The starting design is a nanobody that sits against the helices and an adjoining strand of a Parabacteroides type II toxin-antitoxin system toxin of the RelE/ParE family, possibly a single domain of it.

Target: MAYQVKWMPNAQSQRKEILYYGLQAFGLNAARKMRESIIHMADLLERNPYMGMQEPLLSHYTYTYRSFVFHANYKLVYRVDEATYTIIVVAIWDTRREPKSLANDIDL

Starting nanobody: QVKLQESGGGLVQPGESLTLSCAVSVRLSIFKYVGWYRQAPGKQREMVASIISSGVTIYLDSVKGRFTVSRDNTKNTVKLQMNSLKPEDTAIYYCNAYLRTLTSSTEYWGQGTQVTVSS

Folding the sequences together gives this model.
């Protein structure tokens, strides 16, 4: 069965914000590379749904959330829906932010 | 037919280095990404390093700073430089290439090469 990645609205907004920050702070080439990294990570997840470690900051929720650090300052936070073969990306998280804020920024 | 062949595995002491090489029978540019996976006894196979044509890389967190994936488009080879090797790096290492077309996707795997880091 082939898995597909779905981006929840908050994750989509975070993706836009990260790309915009990269463009403003480091220029077009840096923003393009960040976009490529995000696409690359999503493609890897489709083939490796459980490659991320279980996310300790979200361990008390009904779903099992996983994360994978794909950049020095960012991790992808997601869950796997086996009923639909869907990888649900709930955040691209800046690991320099306050950890407790993670739950406020995801689409549950 | 796409064929991937690994070389460079072996037995080393902790702290030593190895370079793995993967010869690819077609141009690397056709693949969306190429890279390396590993499988230790009794464990699931895991992605170690992946690289796309622009040079963007993703690494397993436990190997960042120690391993470097690279590609040589003129020789159609993918390499994994493994420095500061640890016993937990002991595994069979597989070259992997991912081809995605408008209508399909296909993974290609090498046969694997054993890396053993003595404890």
């Amino acid at each position: 069965m082939a898995y597909q990645v779905k981006w929840m609205p908050n994750a989509q907004s975070q993706r836009k914000e990260i790309l915009y920050y990269g463009l403003q702070a480091f220029g077009l080439n840096a923003a393009r590379k960040m976009r490529e990294s995000i696409i690359h990570m999503a493609d890897l997840l489709e083939r490796n749904p459980y490659m991320g470690m279980q996310e300790p900051l979200l361990s008390h929720y009904t779903y099992t959330y996983r994360s994978f650090v794909f950049h020095a300052n960012y991790k992808l936070v997601y869950r796997v829906d086996e009923a639909t073969y869907t990888i649900i990306v709930v955040a691209i998280w800046d690991t320099r932010r306050e950890p407790k804020s993670l739950a406020n920024d995801i689409d549950l | 037919q796409v064929k991937l062949q690994e070389s460079g595995g072996g037995l080393v002491q902790p702290g030593e280095s190895l370079t793995l090489s993967c010869a690819v029978s077609v141009r690397l540019s056709i693949f969306k990404y190429v890279g390396w996976y590993r499988q230790a006894p009794g464990k699931q196979r895991e992605m170690v390093a992946s690289i796309i044509s622009s040079g963007v890389t993703i690494y397993l967190d436990s190997v960042k700073g120690r391993f470097t994936v690279s590609r040589d488009n003129t020789k159609n080879t993918v390499k994994l430089q493994m420095n500061s090797l640890k016993p937990e790096d002991t595994a069979i290492y597989y070259c992997n290439a991912y081809l995605r077309t408008l209508t399909s996707s296909t993974e290609y795997w090498g046969q694997g090469t054993q890396v053993t880091v003595s404890s």

Numbering runs sequentially along each chain, not by an antibody scheme. All structures and effects on binding here are computed rather than measured.

The binder's CDR2 lies along the target helix from K33 to L44 and reaches strand residue F68. CDR1 and CDR3 meet target D43, E46 and R47, while the framework touches target L44, N48, M51 and V69. Every swap is in the binder, and each variant is made from and compared with the running best, initially this design.

## Variant 1

I58N and Y59R alter CDR2, where I58 rests against target H40, M41, L44 and F68, and Y59 grazes F68 and V69. Is this variant affinity-enhancing, affinity-reducing or neutral?

Prediction: affinity-reducing. N58 hydrogen-bonds to target H40 but loses M41, while R59 stays peripheral. A polar amide probably suits this greasy patch poorly.

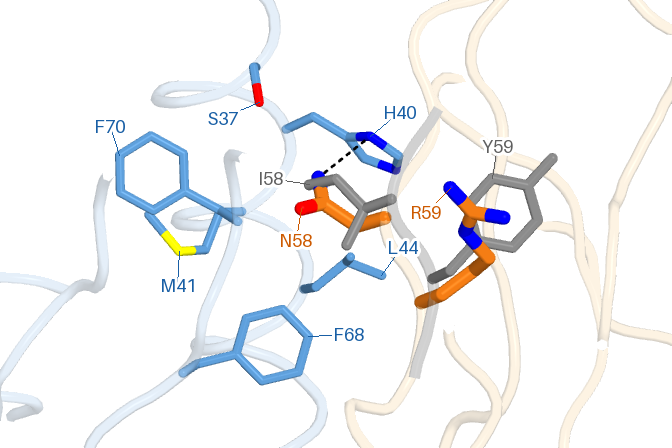
I58N and Y59R near target H40, M41, L44 and F68, with old side chains gray, new ones orange and the target blue. The close-ups each come from a single predicted structure, whose polar contacts are dashed; the text goes by what most predictions agree on, which may be fewer bonds.

## Variant 2

Y33D, I58Y and Y98V come together. In CDR1, Y33 contacts target H40 and L44 and hydrogen-bonds to R47. I58 covers the greasy patch, and CDR3's Y98 leans on R47. Which way does affinity move?

Prediction: sharply downward. No reliable pose emerges, so contacts cannot single out a culprit.

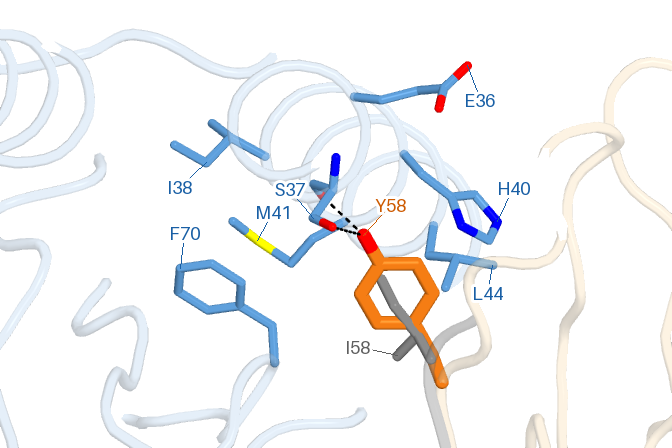
I58Y near target H40, M41, L44 and F70.

## Variant 3

The swaps are V56I in CDR2 and L102R and E107N in CDR3. V56 touches target K33 and S37, L102 has no lasting partner, and E107 forms a salt bridge with R47. Gain, loss or wash?

Prediction: a wash. I56 trades target S37 for E36, N107 hydrogen-bonds to R47, and R102 stays free. The salt bridge may be dispensable, or its loss offset.

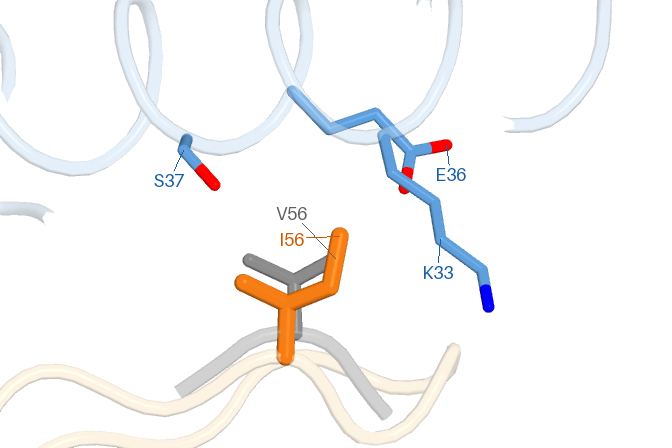
V56I beside target K33, E36 and S37.

## Variant 4

Y33K, I51T and Y59E replace the tyrosine against target H40, L44 and R47, and CDR2 residues that only brush H40 and the strand, respectively. Does the association become less stable?

Prediction: yes, much less, with no dependable pose. Repulsion between K33 on the binder and target R47 is one possibility.

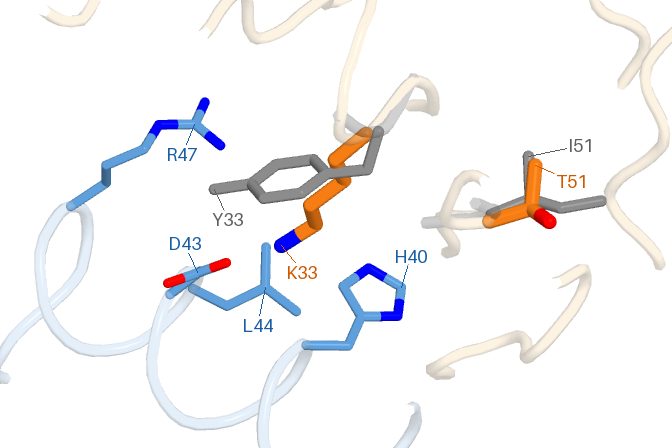
Y33K and I51T, laid onto the earlier pose, near target H40, D43, L44 and R47.

## Variant 5

Y33M and Y98L replace the tyrosines at target R47, and S54Y replaces a CDR2 serine hydrogen-bonded to E36. Enhancing, reducing or neutral?

Prediction: affinity-reducing. M33 touches target H40, D43 and L44, L98 keeps R47, and Y54 lies against E36. The hydrogen bonds to R47 and E36 disappear, which may explain the drop.

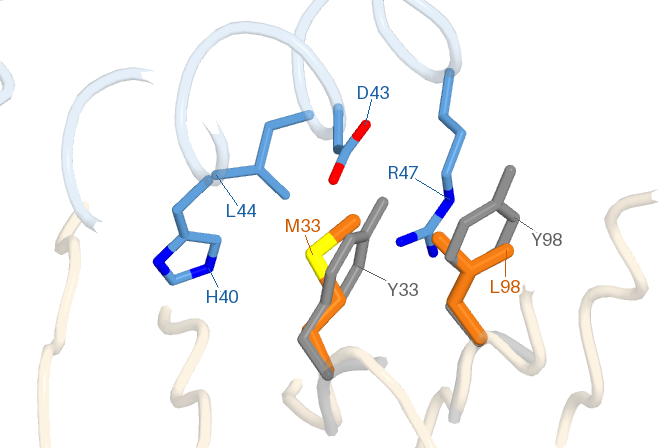
Y33M and Y98L near target H40, D43, L44 and R47.

## Variant 6

V56I enlarges the residue against target K33 and S37, and L99R changes a CDR3 residue with no stable contact. Where does affinity go?

Prediction: upward, making this the running best. I56 adds target E36, while R99 finds no steady partner. Fuller coverage of the helix may help, though V56I also appeared in the neutral variant 3, and R99 could act indirectly.

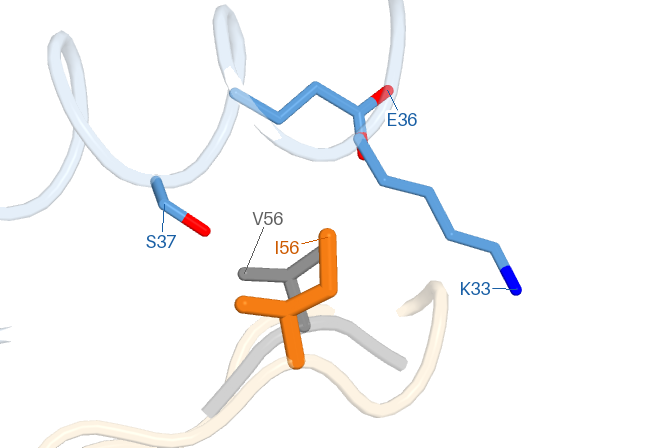
V56I against target K33, E36 and S37.

## Variant 7

Next are Y33F, S50G and Y59L. Y33 now touches target H40 and hydrogen-bonds to D43. CDR2's S50 bonds to H40 and touches L44, and Y59 skims F68. Gain, loss or wash?

Prediction: a large loss, without a convincing pose. Removing both hydrogen-bonding hydroxyls may contribute, and glycine could loosen CDR2.

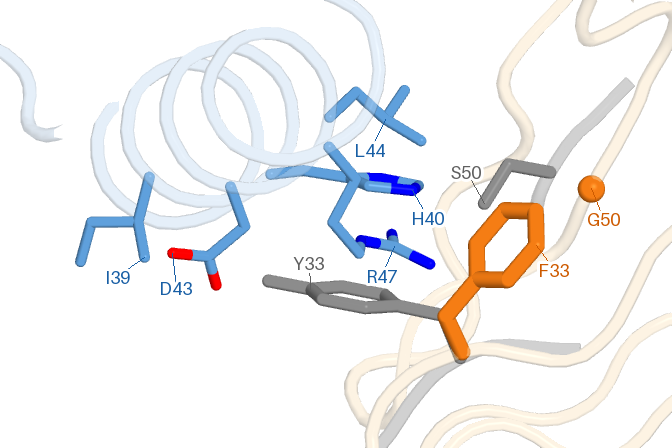
Y33F and S50G, laid onto the earlier pose, near target H40, D43, L44 and R47.

## Variant 8

K32D, Y33L and I58M alter CDR1's salt bridge and hydrogen bond to target D43, and the residue over H40, M41, L44 and F68. Is the complex destabilized?

Prediction: yes, it is less stable. D32 and L33 touch target H40, and neither bonds to D43. M58 gains S37 but loses H40 and L44. Lost charge pairing is a plausible cause, though CDR2 hydrogen bonds vanish too.

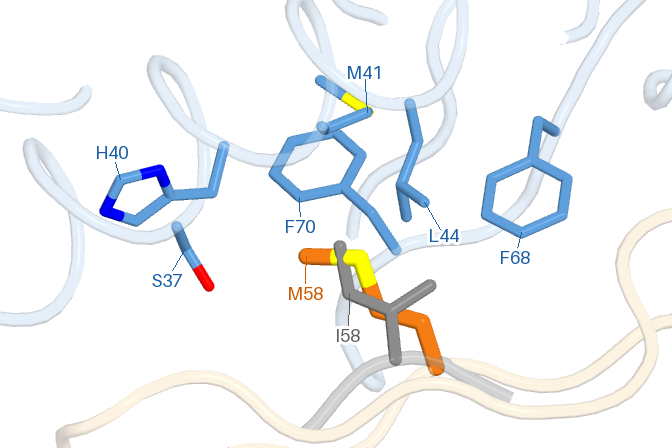
I58M among target S37, H40, M41, L44, F68 and F70.

## Variant 9

Y33D, I52F and I58F replace the tyrosine bonded to target D43, a CDR2 residue against E36 and H40, and the isoleucine on the greasy patch. How would you classify this variant?

Prediction: affinity-enhancing, and all three swaps carry forward. D33 forms a salt bridge with target R47, and F52 rests on H40. F58 keeps the old contacts and adds S37 and F70.

The ring probably fills the patch better, although no swap is isolated. Variant 2 also carried Y33D, so its setback likely involved its other swaps or their context.

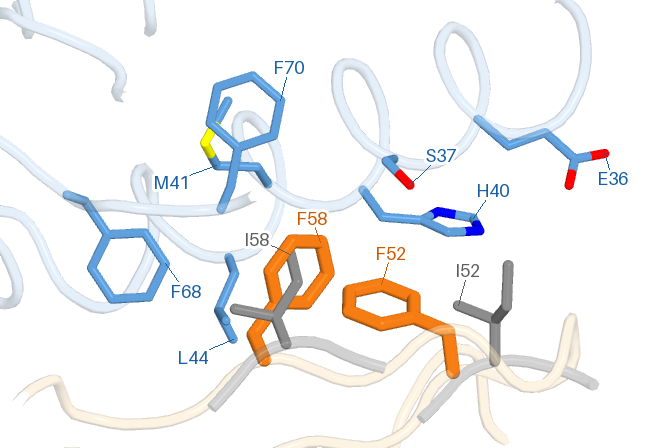
I58F and I52F near target H40, M41, L44, F68 and F70.

## Variant 10

F52L, I56G and Y98R change the residue on target H40, the one spanning E36, S37 and H40, and the one against R47. Which direction does affinity take?

Prediction: steeply downward, and no trustworthy pose remains. Reduced helix coverage and an arginine facing target R47 could both be costly.

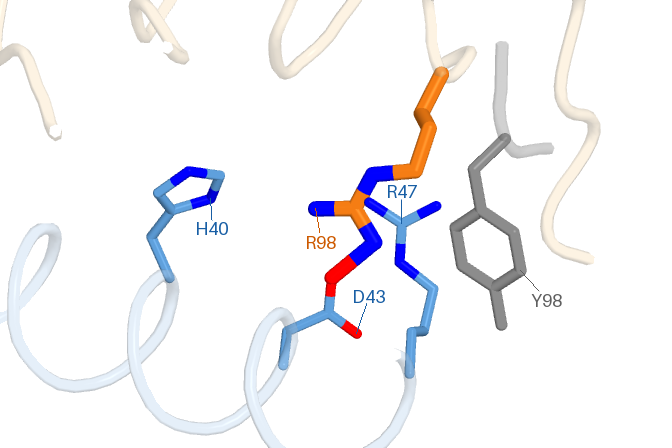
Y98R near target H40, D43 and R47.

## Variant 11

I56L reshapes the side chain over target E36, S37 and H40, while Y59K changes one that grazes F68. Quick check: gain, loss or wash?

Prediction: a loss. Both new residues keep the same partners, so the contacts offer little explanation. Isoleucine's branching may simply fit better.

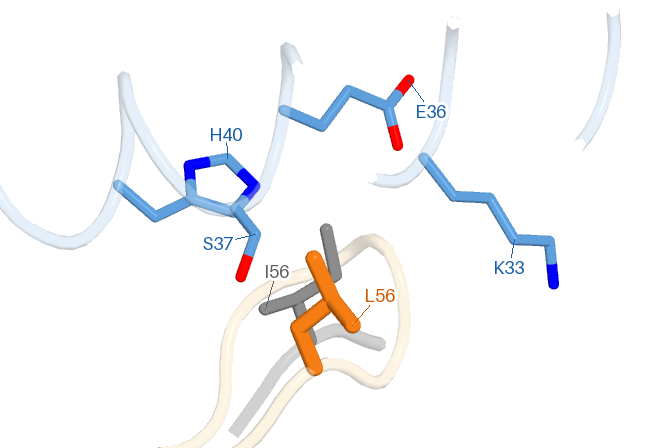
I56L beside target E36, S37 and H40.

## Variant 12

D33E and Y98Q alter the salt bridge and ring contact with target R47, and I56K changes the residue over E36, S37 and H40. Does the association lose stability?

Prediction: yes, substantially. E33 and Q98 still meet target R47, but binder E107 loses its bridge to it, and E33 approaches the like-charged D43. K56 bonds to the F70 backbone but leaves E36. These changes may add up.

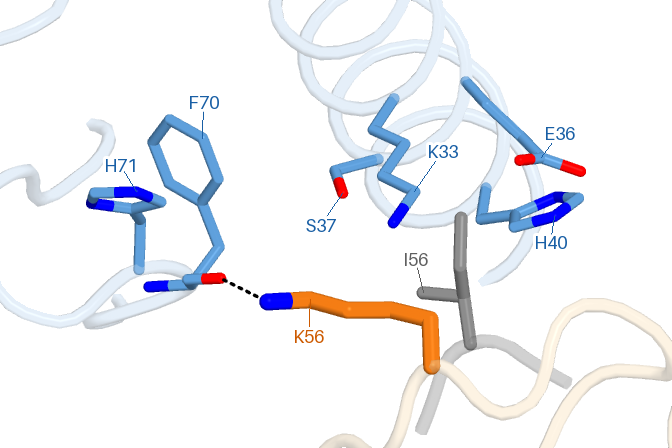
I56K near target E36, S37, H40 and F70.

## Variant 13

I56V shortens the residue on target E36, S37 and H40, and Y98L replaces the ring against R47. Enhancing, reducing or neutral?

Prediction: strongly affinity-reducing. V56 loses target E36, while L98 still touches R47. Thinner helix coverage may matter, as may losing a ring that can pair with arginine's flat, charged tip.

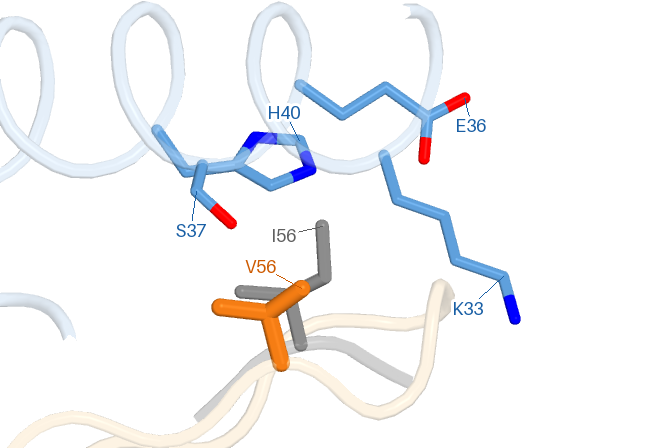
I56V beside target E36, S37 and H40.

## Variant 14

R100S, L102R and E107N all fall in CDR3. R100 now only brushes target E46, L102 has no steady partner, and E107 bridges to R47. Which way does affinity shift?

Prediction: upward, giving a new running best. S100 and R102 make no lasting contact, N107 grazes target R47, and binder D33 sits near the like-charged D43. The contacts do not explain the gain. The last two swaps also appeared in the neutral variant 3, on a different background.

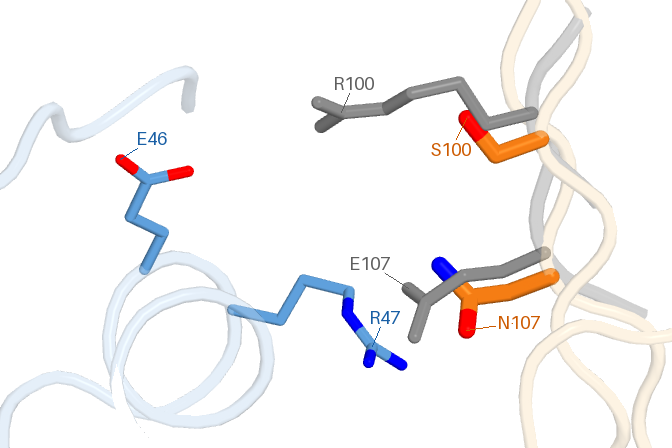
E107N and R100S near target E46 and R47.

## Variant 15

S54V and I56V replace the serine now hydrogen-bonded to target H40 and the isoleucine over E36, S37 and H40. Gain, loss or wash?

Prediction: a loss. V54 only skims target H40, and V56 retains just S37. A looser hold on H40 is the likely reason.

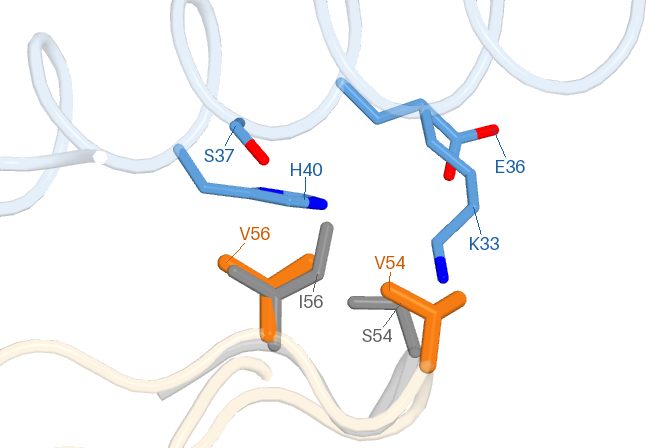
I56V and S54V near target E36, S37 and H40.

## Variant 16

K32R, S50T and F58L change the salt bridge to target D43, the serine against L44, and the ring spanning the greasy patch. Does the complex become less stable?

Prediction: yes, markedly. R32 and T50 keep their partners, but L58 loses target S37 and H40. The missing ring is the leading suspect, though the other swaps may contribute.

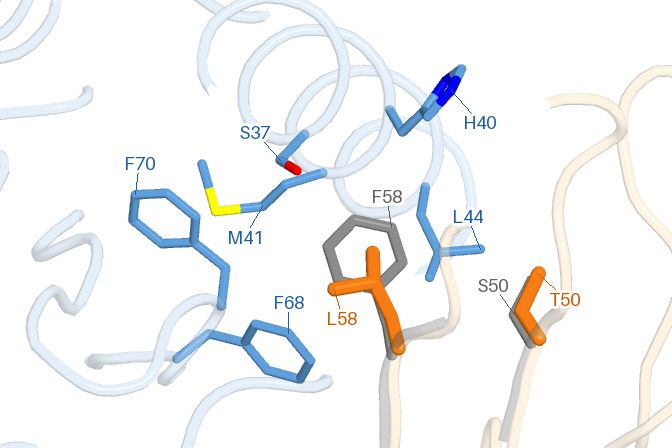
F58L and S50T near target S37, H40, M41, L44, F68 and F70.

## What this target wants

Variant 14 is the overall best, with a confidently modelled interface and predicted binding far better than the start. It carries Y33D, I52F, V56I, I58F, L99R, R100S, L102R and E107N.

Final nanobody: QVKLQESGGGLVQPGESLTLSCAVSVRLSIFKDVGWYRQAPGKQREMVASIFSSGITFYLDSVKGRFTVSRDNTKNTVKLQMNSLKPEDTAIYYCNAYRSTRTSSTNYWGQGTQVTVSS

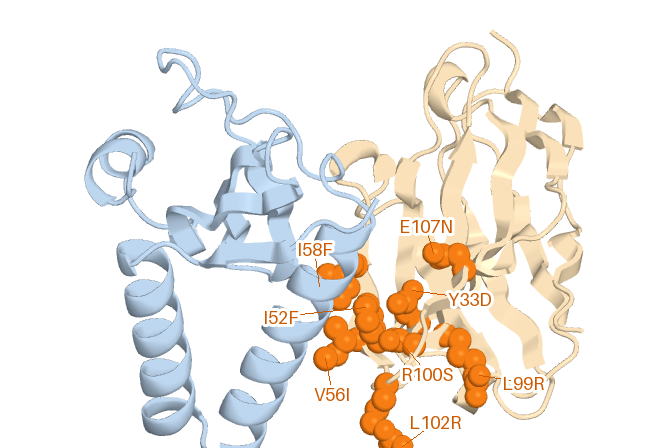
The final complex, with the target pale blue, the binder pale orange and side chains that differ from the start as orange spheres.

The predictions favor broad nonpolar coverage by CDR2: phenylalanine at 58 over target M41, L44, F68 and F70, phenylalanine at 52 on H40, and isoleucine at 56 along the helix. Small serines at 50 and 54 complete that face, the latter hydrogen-bonding to H40.

At the charged edge, they favor binder K32 opposite target D43, with D33 and Y98 meeting R47. Framework Y37, M47, D61 and K64 add contacts but were never varied.

The predictions discourage shrinking 56, putting a small polar residue at 58, or replacing Y98, and variants with a positive charge at 33 or 98 fared badly. Since swaps always came in groups, these preferences remain inferences.